Fitting an antibody to a helix and strand of SepF

The target is SepF, a cell division protein, here in a sequence from environmental samples that may represent a single domain. The site poses a mixed chemical problem. A helix, a neighboring strand and nearby loops present many acidic side chains, interspersed with basic ones and small hydrophobic patches. A binder has to cover the greasy parts without burying a charge that has no partner.

Target sequence: MIVHRAVLDDITGIPDILDWLSDGDIVILEMSRLLTAETELKMAVDKIQSFVEADMAGEVIRLGQSRLLLLPSTFDISEGESFAY

The starting antibody Fv: VH: EVQLVESGGDLVKPGGSLKLSCAASGFTDDWSWESWVRQTPDKRLEWVATIGFNGISTYYPDTVKGRFTISRDNAKNTLYLQMSSLKSEDTAMYYCTRRPGGGITSIRATPYWGQGTSVTVSS VL: NIMMTQSPSSLAVSAGEKVTMNCKSSQSIYIKFRKKDVLAWYQQKPGQSPKLLIYWASTRASGVPDRFTGSGSGTDFTLTISSVQTEDLAVYYCHQNYYGAGWTFGGGTKLEIK

A model of the two together, with the target as the first chain:
């Protein structure tokens, strides 16, 4: 099991992300470079959401405005107490 | 307070068309999955369509595939169902439903339902 | 397609009695990695929309009274109401949302209170 940190430059990077998730790995995905490319961003989000939430029963978790935490179906998240930092 | 409100149900003749709407309000969740479920006069519940958050991926059972089109307009917080080639067996109460996506824990069930809008297909 | 079969189709009990109703799927709806079955129960009171009661076979939705208990696994599932109240008059539906299979609801069990 590997935790990947990846930056999505365009939709051609999506197949690698899906392959990692299929292998049971975790992905932290940065999409900030797509925020001004509305159509491409929508396509990327759809492919990720469909695969993770519809096809594999995994979790898509938003981390702020431009990042995702992608969990394959083998992982749950333990919530802790909130901390002020 | 969250709310789903369907509209557009009507009496139509076989072969006709109808477009249903579902207005969503009060939701703070993002990346929601939205669906249509119908209840036939014999009280059975039947899934009709599902759409992902960005409106690209759509899913239908064979019974309506090719005749019904689900779509959503996130700027208006509105879900749609375009129905065509309507048959008497499409007579039902149509509910829109919503479940959170992009969250920490998936429940793979649909917790939010509208009140329904009635569609009758008869000569 | 995954068929969902509910039984009985209807029953009538007195307030305070225990009620059990069953739901059977035509194939497994178990998600190995979650170690859970993708089965939900809905309550539909007269004139109302369905309301989610139970998901993941045994987890109560928010605000659902403790008297409602979901159980079972594999293909055989049960909804139990430990002490029926008059407001429990409804039709109860089971529902599967297994990935790749589309949605299927059971035919419903109508609960009447004598």
């Amino acid at each position: 099991m590997i935790v990947h940190r990846a930056v999505l430059d365009d939709i051609t990077g999506i197949p690698d992300i899906l392959d990692w998730l299929s292998d049971g790995d975790i992905v932290i995905l940065e999409m900030s470079r797509l925020l001004t490319a509305e159509t491409e961003l929508k396509m990327a989000v759809d492919k990720i959401q469909s695969f993770v939430e519809a096809d594999m029963a995994g979790e898509v978790i938003r981390l702020g405005q431009s990042r995702l935490l992608l969990l394959p179906s083998t992982f749950d998240i333990s919530e802790g107490e909130s901390f002020a930092y | 307070e969250v709310q789903l409100v369907e509209s557009g149900g009507d009496l139509v003749k076989p072969g006709g068309s109808l477009k249903l709407s579902c207005a969503a309000s009060g939701f703070t969740d993002d990346w929601s999955w939205e669906s249509w479920v119908r209840q036939t006069p014999d009280k059975r519940l039947e899934w009709v369509a599902t759409i992902g958050f960005n409106g690209i991926s759509t899913y239908y059972p064979d019974t309506v595939k090719g005749r019904f089109t689900i779509s959503r307009d996130n700027a208006k917080n509105t879900l749609y169902l375009q129905m065509s080639s309507l048959k008497s067996e499409d007579t039902a109460m149509y509910y829109c439903t919503r479940r959170p996506g992009g969250g920490i824990t998936s429940i793979r069930a649909t917790p939010y339902w509208g009140q329904g809008t009635s569609v009758t297909v008869s000569s | 397609n995954i068929m969902m079969t509910q039984s009985p189709s209807s029953l009538a009990v007195s307030a305070g009695e225990k009620v059990t109703m069953n739901c059977k799927s035509s194939q497994s709806i178990y998600i190995k990695f979650r170690k859970k079955d993708v089965l939900a129960w809905y309550q539909q009171k007269p004139g109302q929309s369905p309301k989610l009661l139970i998901y993941w076979a045994s987890t109560r939705a928010s605000g659902v009274p403790d008297r409602f208990t979901g159980s079972g696994s594999g293909t055989d599932f049960t909804l139990t109401i430990s002490s029926v109240q008059t407001e429990d008059l409804a039709v109860y539906y089971c529902h599967q949302n297994y990935y790749g299979a589309g949605w299927t609801f059971g035919g419903g069990t109508k609960l009447e209170i004598k």

Antibody residues are marked VH or VL, and residues without a chain label belong to the target. Numbering runs sequentially along each chain. All structures and binding effects here are computed estimates that only experiments could confirm.

At the start, CDR-H2 lies along the target helix, from Lys42 to Ala54. In CDR-H1, VH Trp31 bridges Val45 on that helix and Val60, Arg62 and Leu68 on the strands, while VH Trp33 covers Gln49, Glu53 and Ala54. CDR-H3 makes a backbone hydrogen bond with Val60, and VL reaches Ala57, Glu59 and Thr74. Each step makes one or more substitutions in the working design, the best one so far, and is compared with it.

Step 1. VH Asn54Thr + VL Tyr99His is predicted to boost binding. In CDR-H2, VH Asn54 touched Lys42 and hydrogen-bonded to its backbone. The threonine rests against Lys42, Val45 and Asp46 and hydrogen-bonds to Asp46, plausibly because its methyl and hydroxyl suit a spot that is part greasy and part acidic. In CDR-L3, the histidine gives up the tyrosine's contact with Ala57 and only grazes Glu53 to Asp55. Neither substitution is tested alone, so the credit belongs to the pair, and both enter the working design.

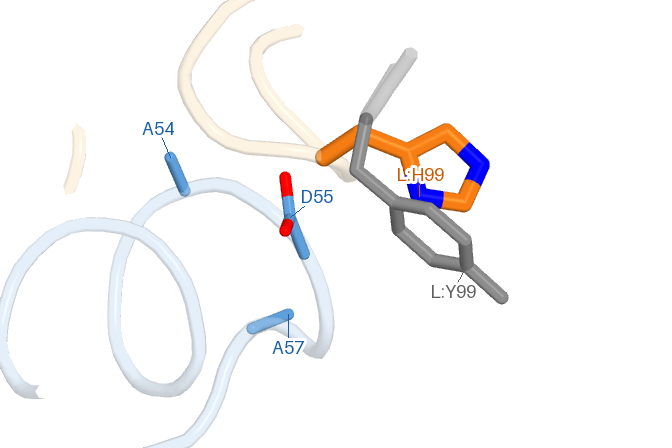
VL Tyr99His near Ala54, Asp55 and Ala57, with the old side chain in gray, the new one in orange and target residues in blue. These views use one predicted model apiece and draw its polar contacts as dashes; the discussion ignores those that don't recur across predictions.

Step 2. VL Lys35Gly leaves predicted binding about level. This CDR-L1 lysine lay against Asp76, whereas glycine merely brushes Ile77. Backbone hydrogen bonds appear nearby, including one between VL Lys32 and Ile77, and may make up for the missing side chain. The working design keeps its lysine.

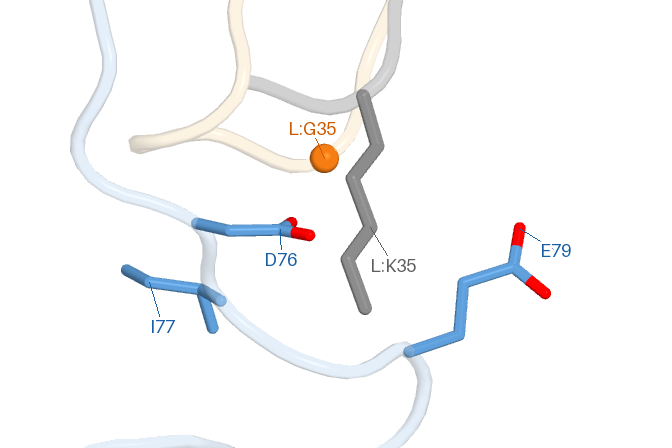
VL Lys35Gly beside Asp76, Ile77 and Glu79.

Step 3. The VH Ser57Ala variant is expected to be a weaker binder. The CDR-H2 serine engaged Asp46 through both backbone and side chain, and alanine retains only the backbone bond. A hydroxyl is a good donor to a carboxylate, so its removal is the likeliest cause, although VH Trp31 also loses contact with Val60 and its hydrogen bond to Gln49. A new salt bridge from VH Arg99 to Glu53 does not rescue the variant, and serine stays.

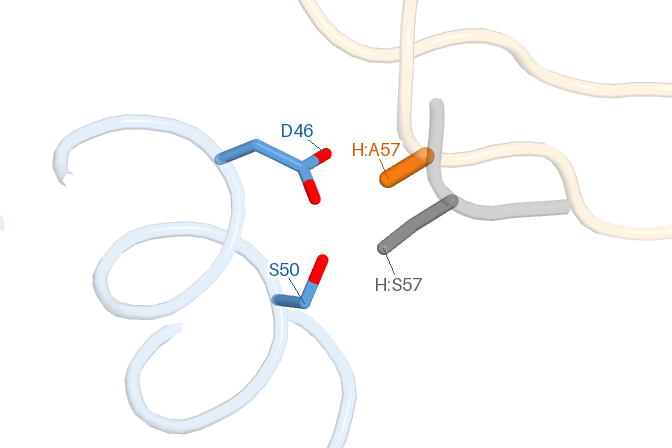
VH Ser57Ala next to Asp46 and Ser50.

Step 4. With VH Phe53Leu, the score hardly moves. The CDR-H2 phenylalanine made a backbone hydrogen bond to Gln49. Leucine bonds to Asp46 instead and settles against Lys42, Val45 and Asp46, while its neighbor VH Thr54 lets go of Val45. The loop seems to redistribute its hold on the helix without improving it, and the substitution is not kept.

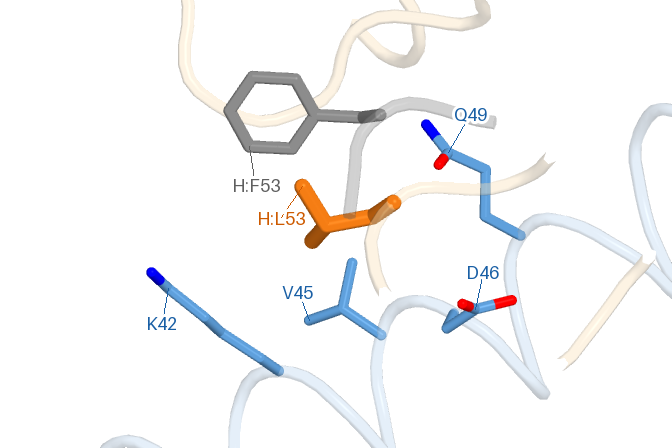
VH Phe53Leu with Lys42, Val45, Asp46 and Gln49.

Step 5. VH Gly102Thr makes no clear difference to predicted binding. In CDR-H3, the glycine's backbone hydrogen bond to Glu53 gives way to contact between threonine and Val60, and VL Phe33 picks up Ile61. Trading a polar contact for hydrophobic ones appears to come out even, so the working design is unchanged.

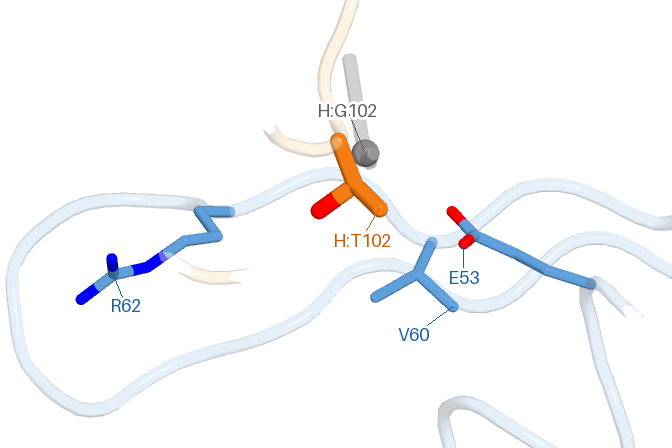
VH Gly102Thr among Glu53, Val60 and Arg62.

Step 6. VH Asp29Phe is superior by the score. Neither residue at this CDR-H1 position holds a steady contact with the target, so direct contacts cannot explain the gain. Elsewhere, VH Asp30 moves against Arg62, VH Arg108 hydrogen-bonds to the backbone of Ala57 and Gly58, and VH Gly102 loses its bond to Glu53. The phenylalanine might support the loop's shape, or removing a negative charge might help near an acidic target. It is carried forward.

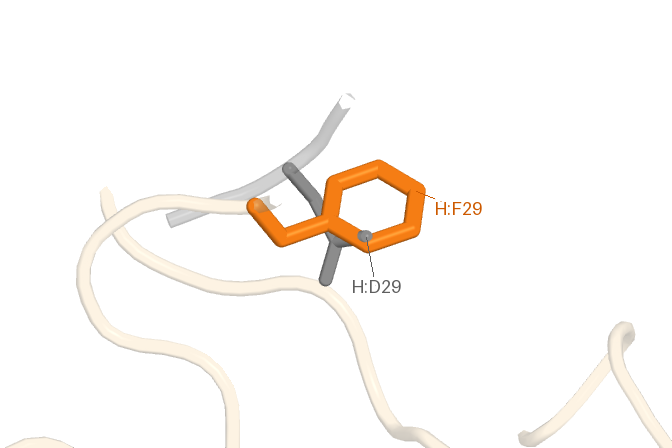
VH Asp29Phe, with no target residue near enough to be drawn.

Step 7. VL Phe33Val is predicted to diminish binding. By now this CDR-L1 phenylalanine lies against Leu71 and Phe75 and shares a backbone hydrogen bond with Phe75. Valine keeps only the Leu71 contact. It is hydrophobic too, but probably too short to span the patch, and small gains by neighboring residues do not compensate. Phenylalanine remains.

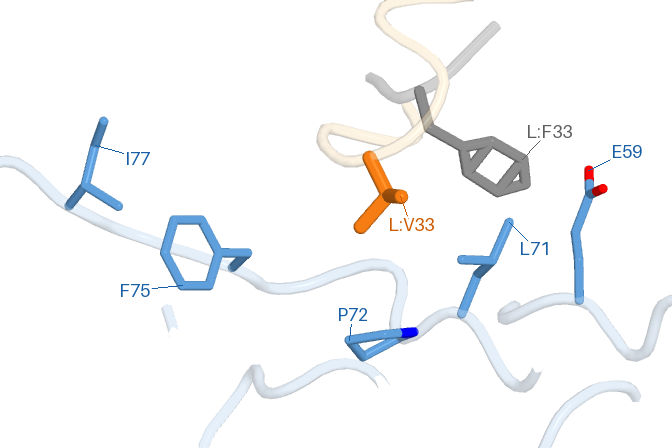
VL Phe33Val with Glu59, Leu71, Pro72, Phe75 and Ile77.

Step 8. VH Gly52Leu gives what is expected to be a stronger binder. Glycine at this CDR-H2 position scarcely reached Gln49, while leucine sits against both Asp46 and Gln49. Around it, VH Trp33 gains Ser50, VH Phe53 gains Val45 and VH Ile56 gains Met43. Leucine appears to fill a gap over the helix, where even polar residues offer carbon atoms to lean on. The gain comes despite losing the VH Asp30 salt bridge to Arg62 and the VH Phe53 backbone bond to Gln49. Leucine joins the working design.

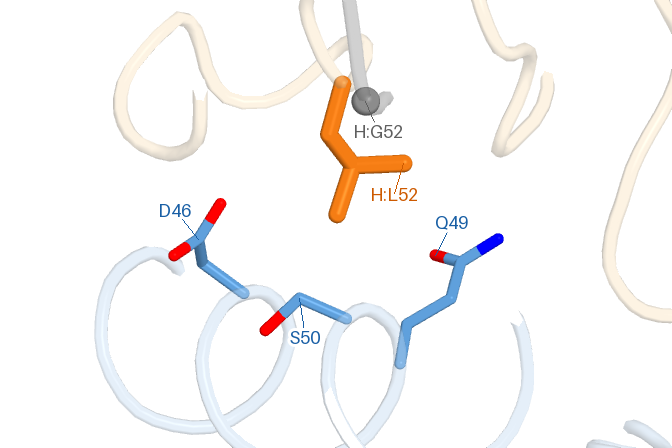
VH Gly52Leu beside Asp46, Gln49 and Ser50.

Step 9. Predicted binding is essentially unchanged by VH Phe53Trp. Tryptophan preserves the contact with Val45 and adds a hydrogen bond to Gln49. There is evidently room for a larger ring, but a new hydrogen bond may do little more than replace one with water. The working design retains phenylalanine.

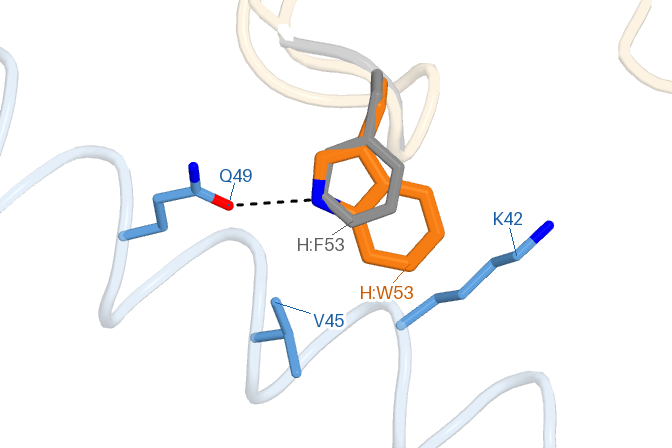
VH Phe53Trp near Lys42, Val45 and Gln49.

Step 10. VH Phe53Asp is far inferior by the score. Aspartate loses Val45 and finds no stable contact of its own. VH Ile56 also comes away from Lys42, and VH Trp33 cedes Ser50 to VH Leu52. Since leucine and tryptophan were both tolerated here, the position seems to need hydrophobic bulk, and a carboxylate may also be repelled by nearby Asp46. The variant is dropped.

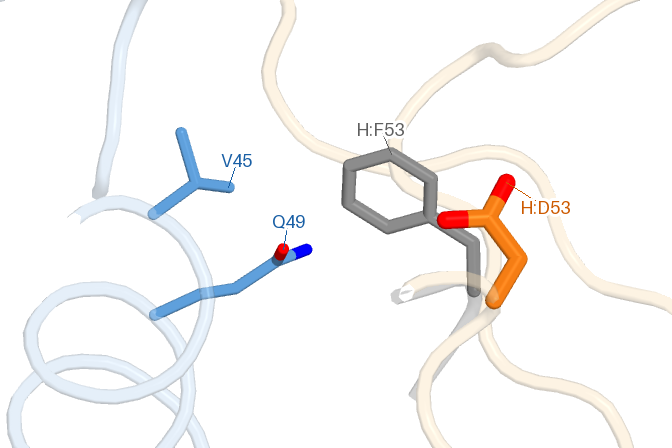
VH Phe53Asp with Val45 and Gln49.

Step 11. VH Gly102Thr + VL Ile31Lys is expected to be a much weaker binder. Threonine again touches Val60, now at the cost of glycine's backbone bonds to Glu53 and Arg62. In CDR-L1, the isoleucine had only glancing contact with Ala57 and Glu59, while lysine lies along Glu59 and hydrogen-bonds to the Ala57 backbone. Meanwhile VH Trp31 loses Val60, VH Trp33 loses Ser50 and VH Ile56 loses Lys42. The threonine was neutral in step 5, which casts suspicion on the lysine, but the working design has changed since then and either could be responsible. Neither is kept.

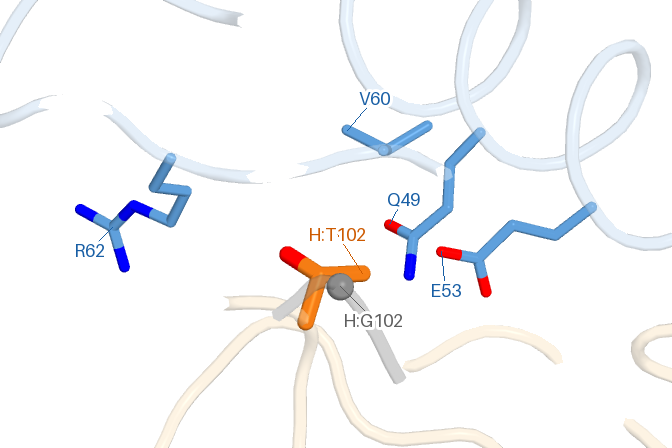
VH Gly102Thr with Gln49, Glu53, Val60 and Arg62.

Step 12. VH Gly101Leu + VL Gly100Ala scores about the same as the working design. In CDR-H3, leucine reaches Val60 and Arg62 where glycine made only faint contact. In CDR-L3, alanine keeps the backbone bond to Glu53 and adds contact with Glu53 and Ala54. These gains may be offset by VH Gly102 losing its backbone bonds and VL Phe33 leaving Glu59. Both glycines stay.

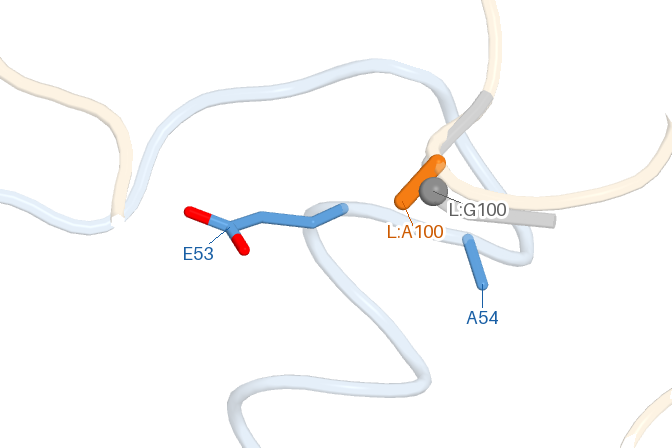
VL Gly100Ala next to Glu53 and Ala54.

Step 13. VH Phe53Val + VL Tyr98Phe is predicted to diminish binding sharply. Valine, like aspartate before it, fails to hold Val45, and VH Trp33 again slips off Ser50. In CDR-L3, phenylalanine rests on Ala57 just as tyrosine did. The contacts point toward valine being too short, though a paired change cannot establish that. The working design stands.

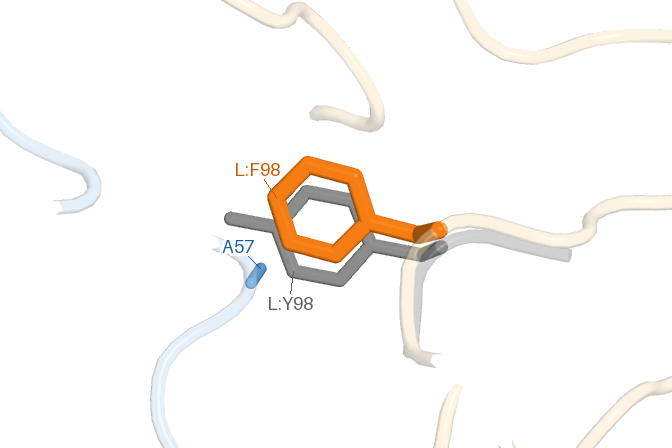
VL Tyr98Phe beside Ala57.

Step 14. VL Tyr98Leu has little effect on predicted binding. Leucine maintains the contact with Ala57, and the loss of the VH Gly102 backbone bonds carries no evident net cost. Neither the ring nor the hydroxyl of the tyrosine seems necessary, which strengthens the case against valine in step 13. With nothing gained, tyrosine is retained.

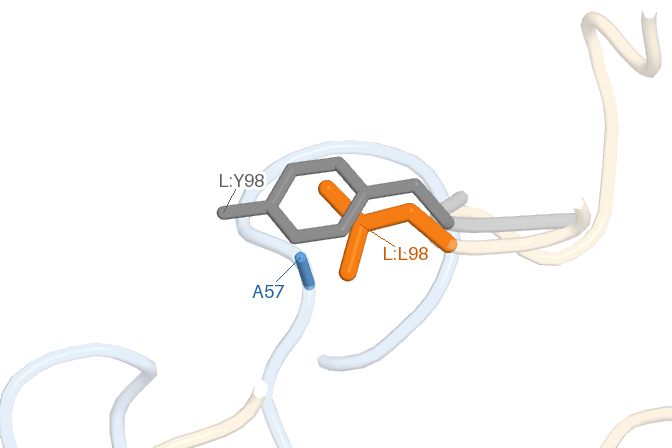
VL Tyr98Leu beside Ala57.

Step 15. By the score, VH Ile56Met + VH Gly102Ser is markedly inferior. In CDR-H2, methionine keeps Met43 and Asp46 but shifts from Lys42 to Lys47. In CDR-H3, serine replaces the glycine's backbone bonds with side-chain bonds to Gln49 and Glu53, and touches Val60. VH Trp31 then loses Val60, and VH Trp33 loses both Ser50 and its hydrogen bond to Glu53. The serine may be competing with the tryptophans for the same partners, but its effect cannot be separated from the methionine's. Both are discarded.

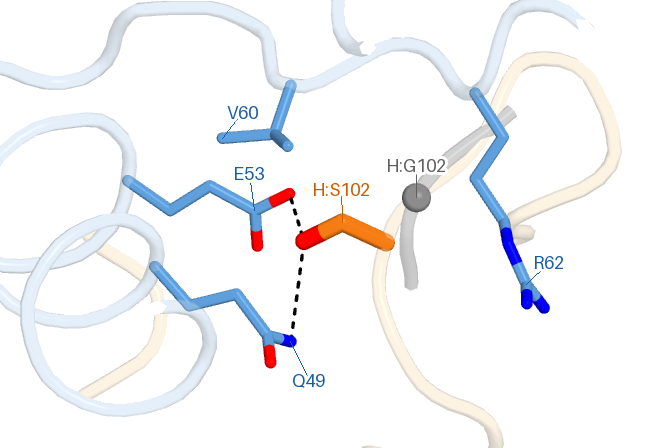
VH Gly102Ser among Gln49, Glu53, Val60 and Arg62.

The best design overall comes from step 8 and carries VH Asp29Phe + VH Gly52Leu + VH Asn54Thr + VL Tyr99His. It is expected to be a much stronger binder than the start, although its modelled interface is only moderately confident.

Its sequences are: VH: EVQLVESGGDLVKPGGSLKLSCAASGFTFDWSWESWVRQTPDKRLEWVATILFTGISTYYPDTVKGRFTISRDNAKNTLYLQMSSLKSEDTAMYYCTRRPGGGITSIRATPYWGQGTSVTVSS VL: NIMMTQSPSSLAVSAGEKVTMNCKSSQSIYIKFRKKDVLAWYQQKPGQSPKLLIYWASTRASGVPDRFTGSGSGTDFTLTISSVQTEDLAVYYCHQNYHGAGWTFGGGTKLEIK

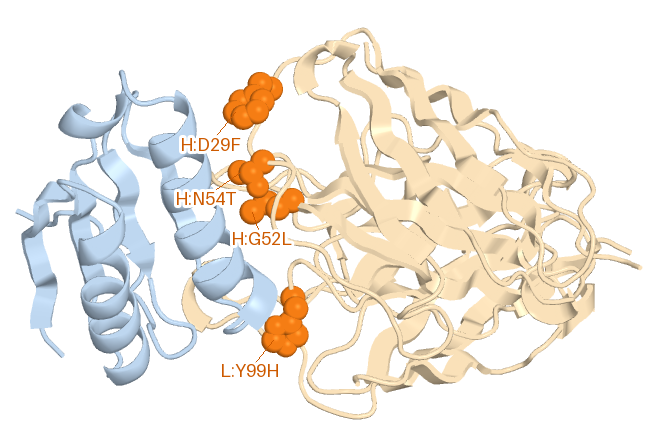
The whole final complex, with the target in pale blue, the antibody in pale orange and side chains that differ from the start as orange spheres.

On the target helix, the predictions favor close hydrophobic cover combined with hydroxyl partners for Asp46. That means leucine at VH 52 against Asp46 and Gln49, a sizeable hydrophobic residue at VH 53 over Val45, and serine at VH 57. VH Thr54 also bonds to Asp46, though it was only tested in a pair. VH Trp31 and VH Trp33 are never substituted, but they make broad contacts, and every large predicted loss coincides with VH Trp33 leaving Ser50. On the VL side, the predictions favor a large hydrophobic side chain such as phenylalanine at VL 33, reaching Leu71 and Phe75. Away from direct contact, they prefer phenylalanine to aspartate at VH 29. VL 35 and VL 98 look more forgiving.

The changes to avoid are aspartate and probably valine at VH 53, removal of the VH Ser57 hydroxyl, and shrinking VL Phe33. Glycine is the safer choice at VH 102, where side chains bring no predicted gain and feature in paired changes that fare badly. Extra hydrogen bonds alone do not reliably help, and the predictions favor designs that keep the existing packing intact while filling space over the helix.